# Designing a minibinder for a class II aldolase/adducin family protein

The target is a class II aldolase/adducin family protein from Chloroflexota.

Target sequence: MRSQVGDGRERTWNRTMSFLRFGDDTTEANLRRALVEAGRLAYERGLIAANDGNLSARLDSERILITPAGLCKGRLSPNDMLILNMDGEVVVPATDARLRPSSETPMHLEVYRRRPDVRAVIHAHPTFATALTVAGRSLPADVLPELVLSLGEVPVTEYATPGSDEDATAIRDLIGNHQAILLRQHGSLTVGAHLEDALIALEHLEHAAQVIVLAEMLGQVTTLTPEAVKRLRAMRVS

Starting binder: NEELRKLLKRNEKYLKYIEEWEKEVTRKLLKKMSEEERKRIKENFRRYKRMTRENIRVLKELIKEEEQ

In silico complex, binder last:
């Protein structure tokens, strides 16, 4: 970093240095490649495993691209993606006609209906974040300054059976206010204005969860003062 | 320096993309939403644009420093 502008903009400046791994994903072809890359990165970083997880991107007001069921998300090709309308109907199938959209498509569509500003959704099974929910815990909102600045509050849903319509219901009242949600005893949901934002949110989520789990193993978790949390929240909004 | 200029162009294109998407959302989608939801969505767009504009400003400063 060559120089920094004084005041709160220093944190924006640091975030800027990581901002463009996926480029400008405005065409269908570029979005397909971005989904492949996001899946590969999530897989390599242990955020998804085997055939689990699913990623989607909004093409326009009426259509989304989504990953298929039954394939490793770290080994996809652009032609494995499907295009759905907002009713969940396949309008462009994968090149392999046997491929079906993710069984968790209803959850992705619920996001896009509730958040027209969102253009990317990632569902993953991050180990430490999921472990917190299995243990009956949440991600505390008053421990890590970087979490407060990046994601803010991360709620945990009521239990919903994975792959059922219950997932969409479980997030319905939460997704309007949050970038990241933990799905009780299941995994995570992160959203963004593009795939890189959603992936970065997933990385922040899991990193924060790992820190909390490790801190609990070492002893007591020390919280920030209410005044410090209030200050951090004000910095995030501005 | 060539990498910085590529990053700058990507952010400038992305700012235009956010602005066009915001117009489409406002025209087609926000009317179906509650007043509270519309307020949150508009604030999210303001935040996305602010972040991208700051990236552009920082990248321009870095390019100027490299040219000196």

All structures and outcomes here are computed, with each effect judged from a predicted interface rather than measured.

## Around the target's H194, D117 and R119

In the starting binder, N11 grazes the target's F19 and L20, while Y14, M33 and L59 rest on its H194, P116 and F19, respectively. Is N11Y/Y14S/M33W/L59I predicted to hurt or help binding?

It hurts. Y11 and W33 add contacts and S14 hydrogen-bonds to H194, but the binder shifts, and its I41, V58 and position 59 lose packing. These losses may outweigh the additions.

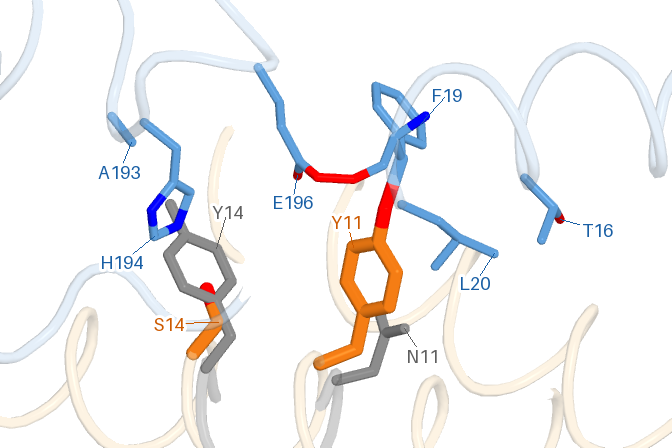
N11Y and Y14S near the target's F19, L20 and H194, with old side chains gray, new ones orange and target residues blue. Here and below, any dashes link polar atoms that lie close in one sampled model; only those that persist from model to model count as bonds in the text.

The binder's R47 has no steady partner, while Y48 hydrogen-bonds to the target's D117 and packs against D117 and A193. Will the target be bound less tightly after R47W/Y48H?

Yes, far less tightly, the prediction says. W47 only brushes the target's C-terminus, and H48 keeps A193 but loses D117. The shorter histidine probably cannot replace tyrosine's hydroxyl.

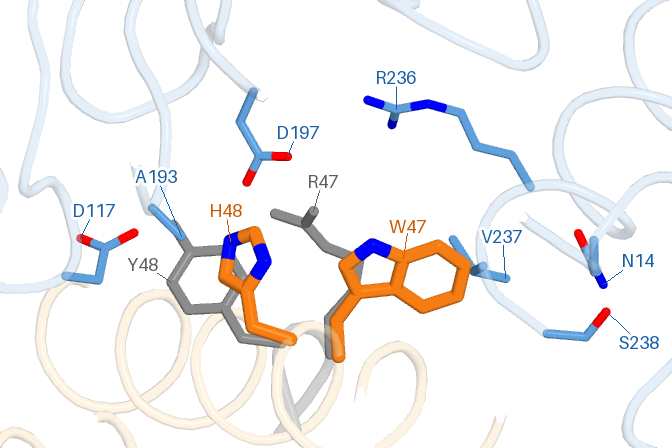
Y48H and R47W near the target's D117, A193 and R236.

The binder's Y17 lies against the target's T26 and hydrogen-bonds to R119. E37 grazes the target's R114, I41 covers its R115 to D117, and R47 is free. Gain, loss or no change from Y17D/E37V/I41V/R47N?

A large predicted loss, with no reliable placement of the binder. An aspartate near the target's acidic D25, or reduced packing at 41, could be responsible.

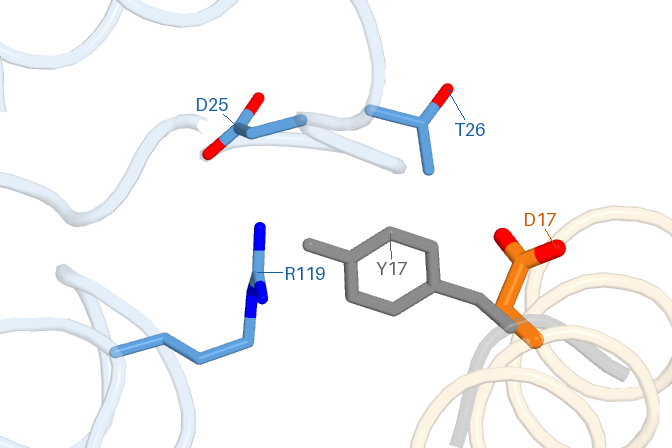
Y17D overlaid on the earlier pose, near the target's D25, T26 and R119.

Still in the starting binder, Y14 rests on the target's H194 and R47 lacks a partner. Does Y14R/R47W hurt or help?

It helps predicted binding, and this design becomes the current lead. In a shifted pose, R14 keeps H194 and forms salt bridges with the target's E196 and D197, while W47 packs against its R236. A positive charge plausibly suits this acidic patch, though either swap could contribute.

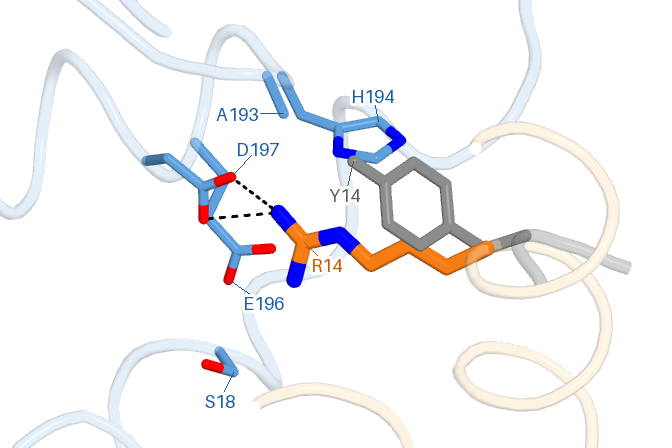
Y14R near the target's H194, E196 and D197.

The binder's W21 nestles among the target's R58, D60, S61 and R119 and hydrogen-bonds to its P116 backbone. E37 skims the target's R114. Will binding be looser after W21F/E37L?

Yes, it is predicted to be much looser. The binder adopts a different pose, with F21 against the target's V211, L214 and L218. Phenylalanine lacks tryptophan's ring NH and some of its bulk, which may cost the original anchor.

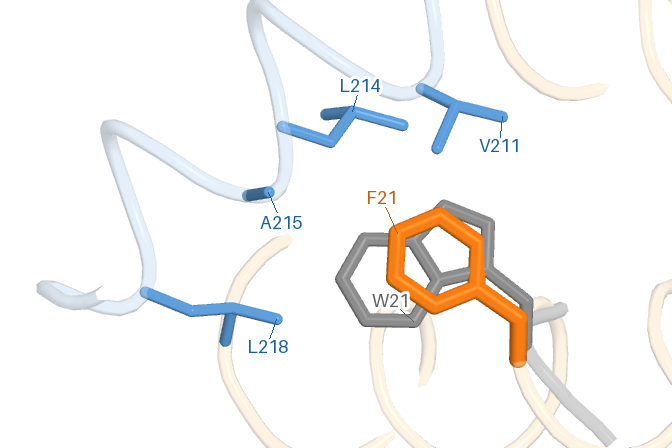
W21F near the target's V211, L214 and L218, with the old binder overlaid on the new pose.

In the current lead, Y17 contacts the target's T26, R119 and H194, hydrogen-bonding to R119, and E61 has no lasting contact. Gain, loss or no change from Y17L/E61Q?

Essentially no predicted change, so the lead stays. L17 just grazes the target's D24 to T26, and Q61 remains free. Despite its contacts, the tyrosine seems dispensable.

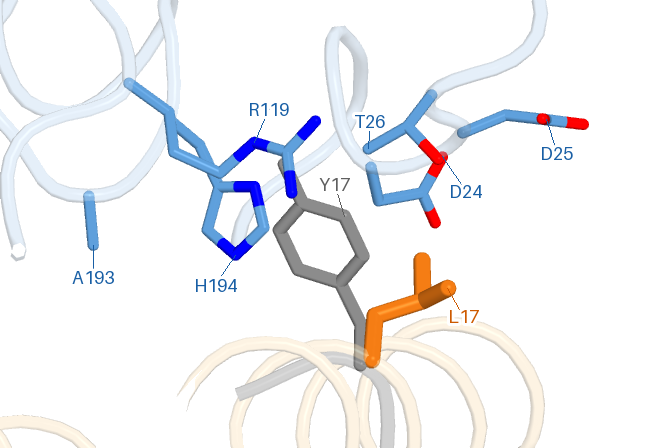
Y17L near the target's D24, T26 and R119.

The binder's R10 hydrogen-bonds to the target's L20 backbone and pairs with its D24. Y17 sits as before, N55 brushes the target's F19, and L7 now has no steady partner. Does L7M/R10T/Y17S/N55R hurt or help?

It helps in the model, and all four swaps enter the current lead. The pose shifts: T10 meets the target's G23, S17 skims its T26 and R119, M7 stays free, and R55 forms a salt bridge with its D197. A second arginine at the acidic patch is a plausible cause, though not an isolated one.

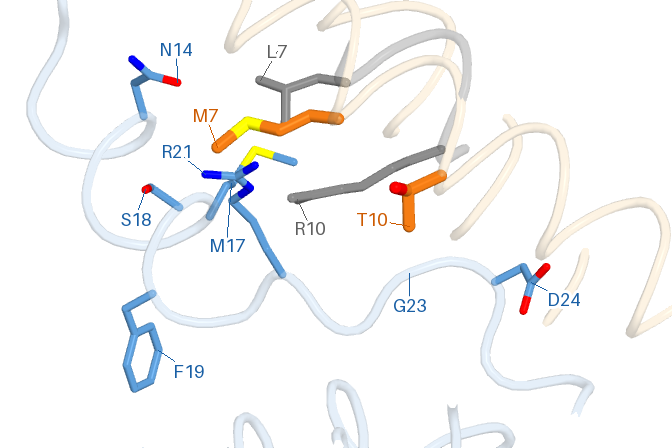
R10T and L7M near the target's F19, R21, G23 and D24.

## The target's P116 loop and its surroundings

The binder's L29 lies against the target's S61 and P116, while E66 has no partner. Will the target be held less tightly after L29I/E66A?

No, about equally tightly by prediction, and the lead is unchanged. I29 loses S61 but keeps P116, and A66 is free. Nonpolar contact with the proline may be enough here.

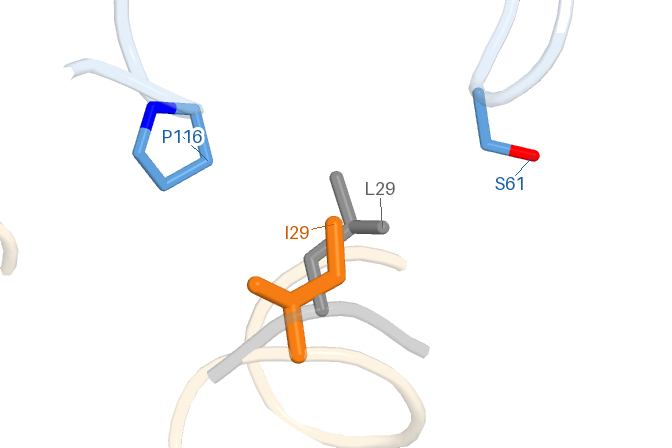
L29I beside the target's S61 and P116.

The binder's M33 rests on the target's P116, and R40 contacts its G176 and hydrogen-bonds to N177. Gain, loss or no change from M33Y/R40Q?

No real change is predicted, so neither swap is kept. Y33 retains P116 and hydrogen-bonds to the target's R113 backbone, while Q40 touches N177 without a hydrogen bond. The trades may cancel.

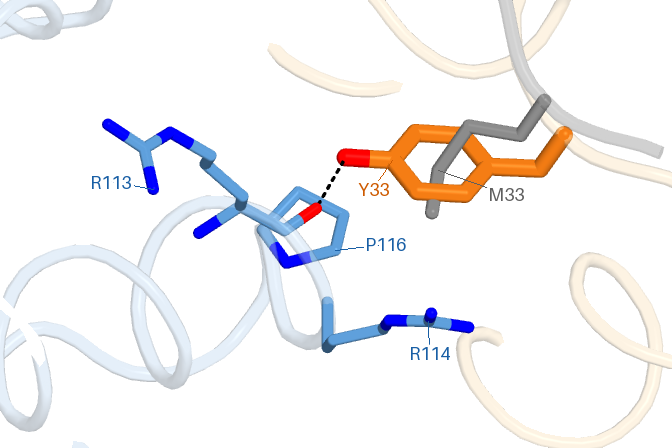
M33Y near the target's R113, R114 and P116.

The binder's W21 occupies its site by the target's P116, and Y48 now hydrogen-bonds to both R115 and D117 of that loop. Does W21L/Y48K hurt or help?

It badly hurts predicted binding, and no trustworthy pose emerges. Removing both aromatic rings and their hydrogen bonds probably leaves the loop poorly gripped.

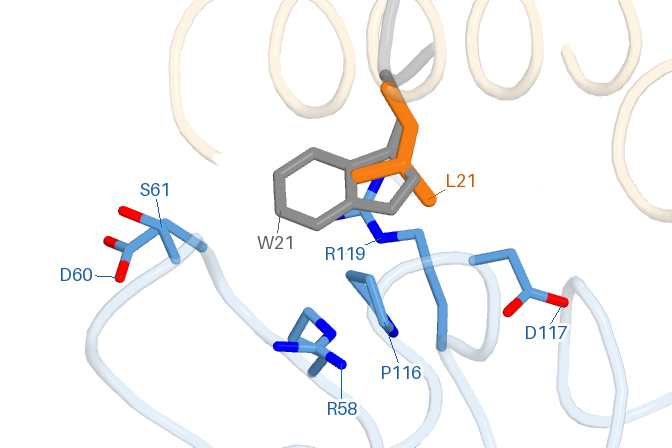
W21L overlaid on the earlier pose, near the target's R58, D60, P116 and R119.

The binder's E3 pairs with the target's R21, and R14 now pairs with its D25 and E196 while touching H194. L30 skims the target's P116, and E66 is free. Will binding be looser after E3Q/R14D/L30S/E66A?

Yes, far looser in the model. The pose shifts, these salt bridges vanish, and Q3, S30 and A66 have no steady partners. D14 sits near the target's D25, where charge repulsion is a likely contributor.

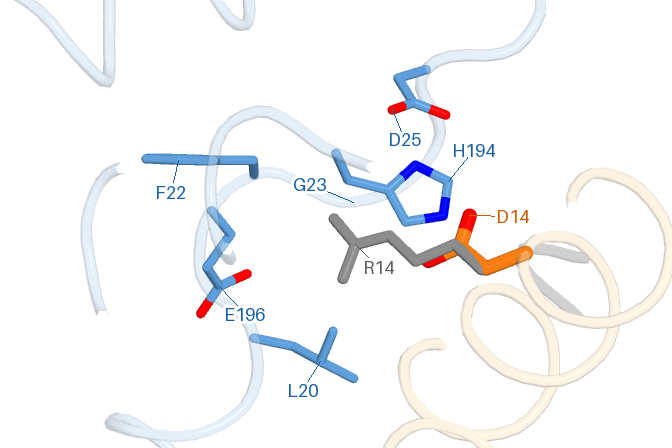
R14D near the target's D25, H194 and E196.

The binder's V25 presses on the target's P116, N44 hydrogen-bonds to its D117, and R50 to its R236 and V237 backbone. V58 has no stable contact. Gain, loss or no change from V25P/N44D/R50L/V58L?

A large predicted loss, without a dependable pose. Proline may distort helix 1, D44 would face another negative charge, and L50's side chain cannot hydrogen-bond.

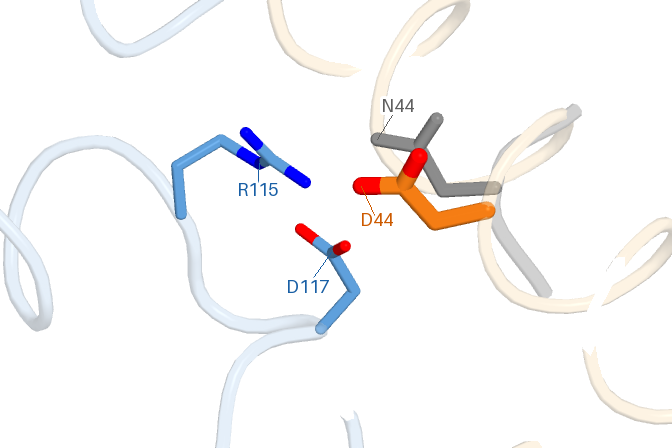
N44D overlaid on the earlier pose, near the target's R115 and D117.

Again, the lead's V25 touches the target's P116 and E66 is free. Does V25F/E66Q hurt or help?

It hurts predicted binding severely. F25 still packs against P116 and Q66 remains free, so the contacts do not explain it. Since E66A was tolerated alongside L29I, the bulkier residue at 25 is the likelier culprit.

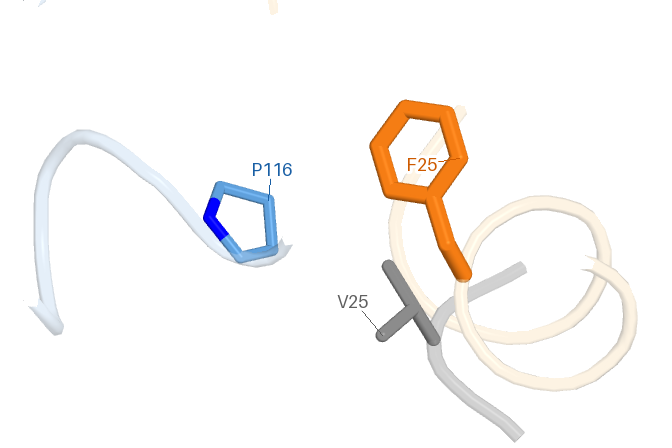
V25F beside the target's P116.

The binder's W21 and V25 both engage the target's P116, through a backbone hydrogen bond and packing, respectively. Will the target be bound less tightly after W21K/V25M?

Yes, much less tightly by prediction, and the binder's position becomes uncertain. Lysine lacks the flat ring and would sit near the target's positive R58 and R119, while methionine may crowd the proline.

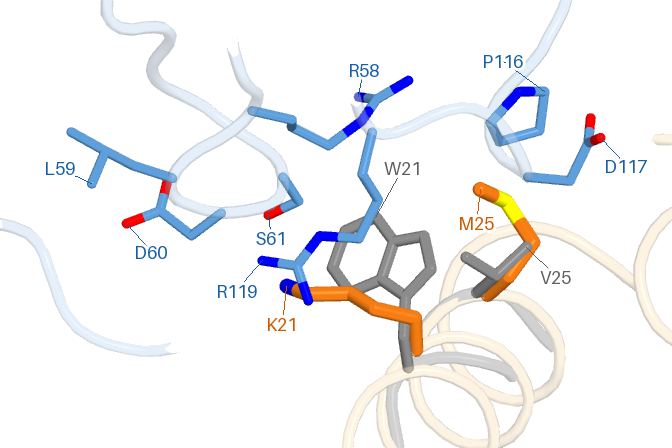
W21K and V25M overlaid on the earlier pose, near the target's R58, P116 and R119.

Neither R5 nor E66 of the binder touches the target steadily. Gain, loss or no change from R5K/E66A?

No appreciable change is predicted, and the lead stands. K5 and A66 also lack partners, which probably explains the tolerance.

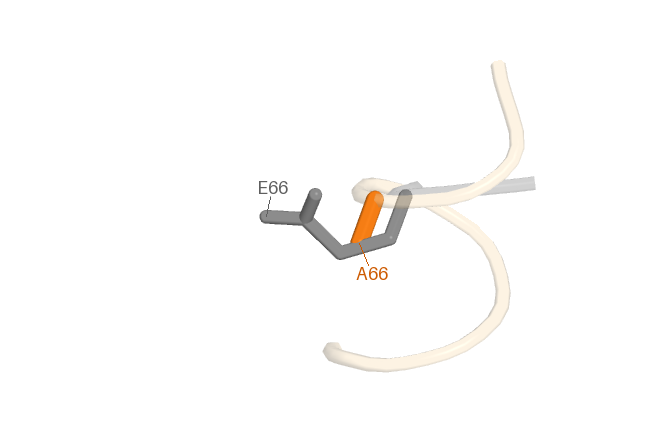
E66A with the old binder overlaid on the new pose and no target residue close enough to draw.

## The whole interface

The best design carries L7M/R10T/Y14R/Y17S/R47W/N55R. Its interface is modelled confidently, and its predicted binding is far better than the starting binder's.

Final binder: NEELRKMLKTNEKRLKSIEEWEKEVTRKLLKKMSEEERKRIKENFRWYKRMTRERIRVLKELIKEEEQ

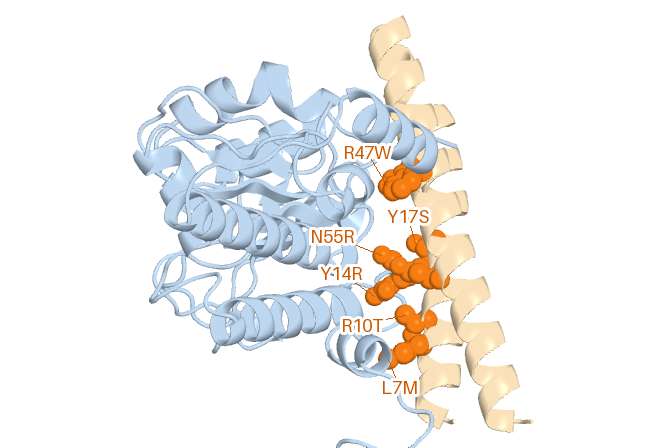
The final complex, with the target pale blue, the binder pale orange and changed side chains as orange spheres.

Because the swaps came in groups, individual roles remain inferences. The predictions favor a binder that grips the target's R115 to D117 loop with tryptophan at 21, compact valine at 25 and tyrosine at 48, supported by I41 and the neutral hydrogen-bonding N44. They also favor arginines at binder positions 14 and 55, facing the target's D25, E196 and D197. The binder's W47 and R50 hold the target's C-terminal end.

Binder positions 5, 29, 33, 40, 61 and 66 tolerate some change, and 17 accepts leucine or serine. The predictions argue against replacing the binder's W21 or Y48, putting bulk or proline at 25, or placing aspartate at 14, 17 or 44, beside the target's own acidic residues.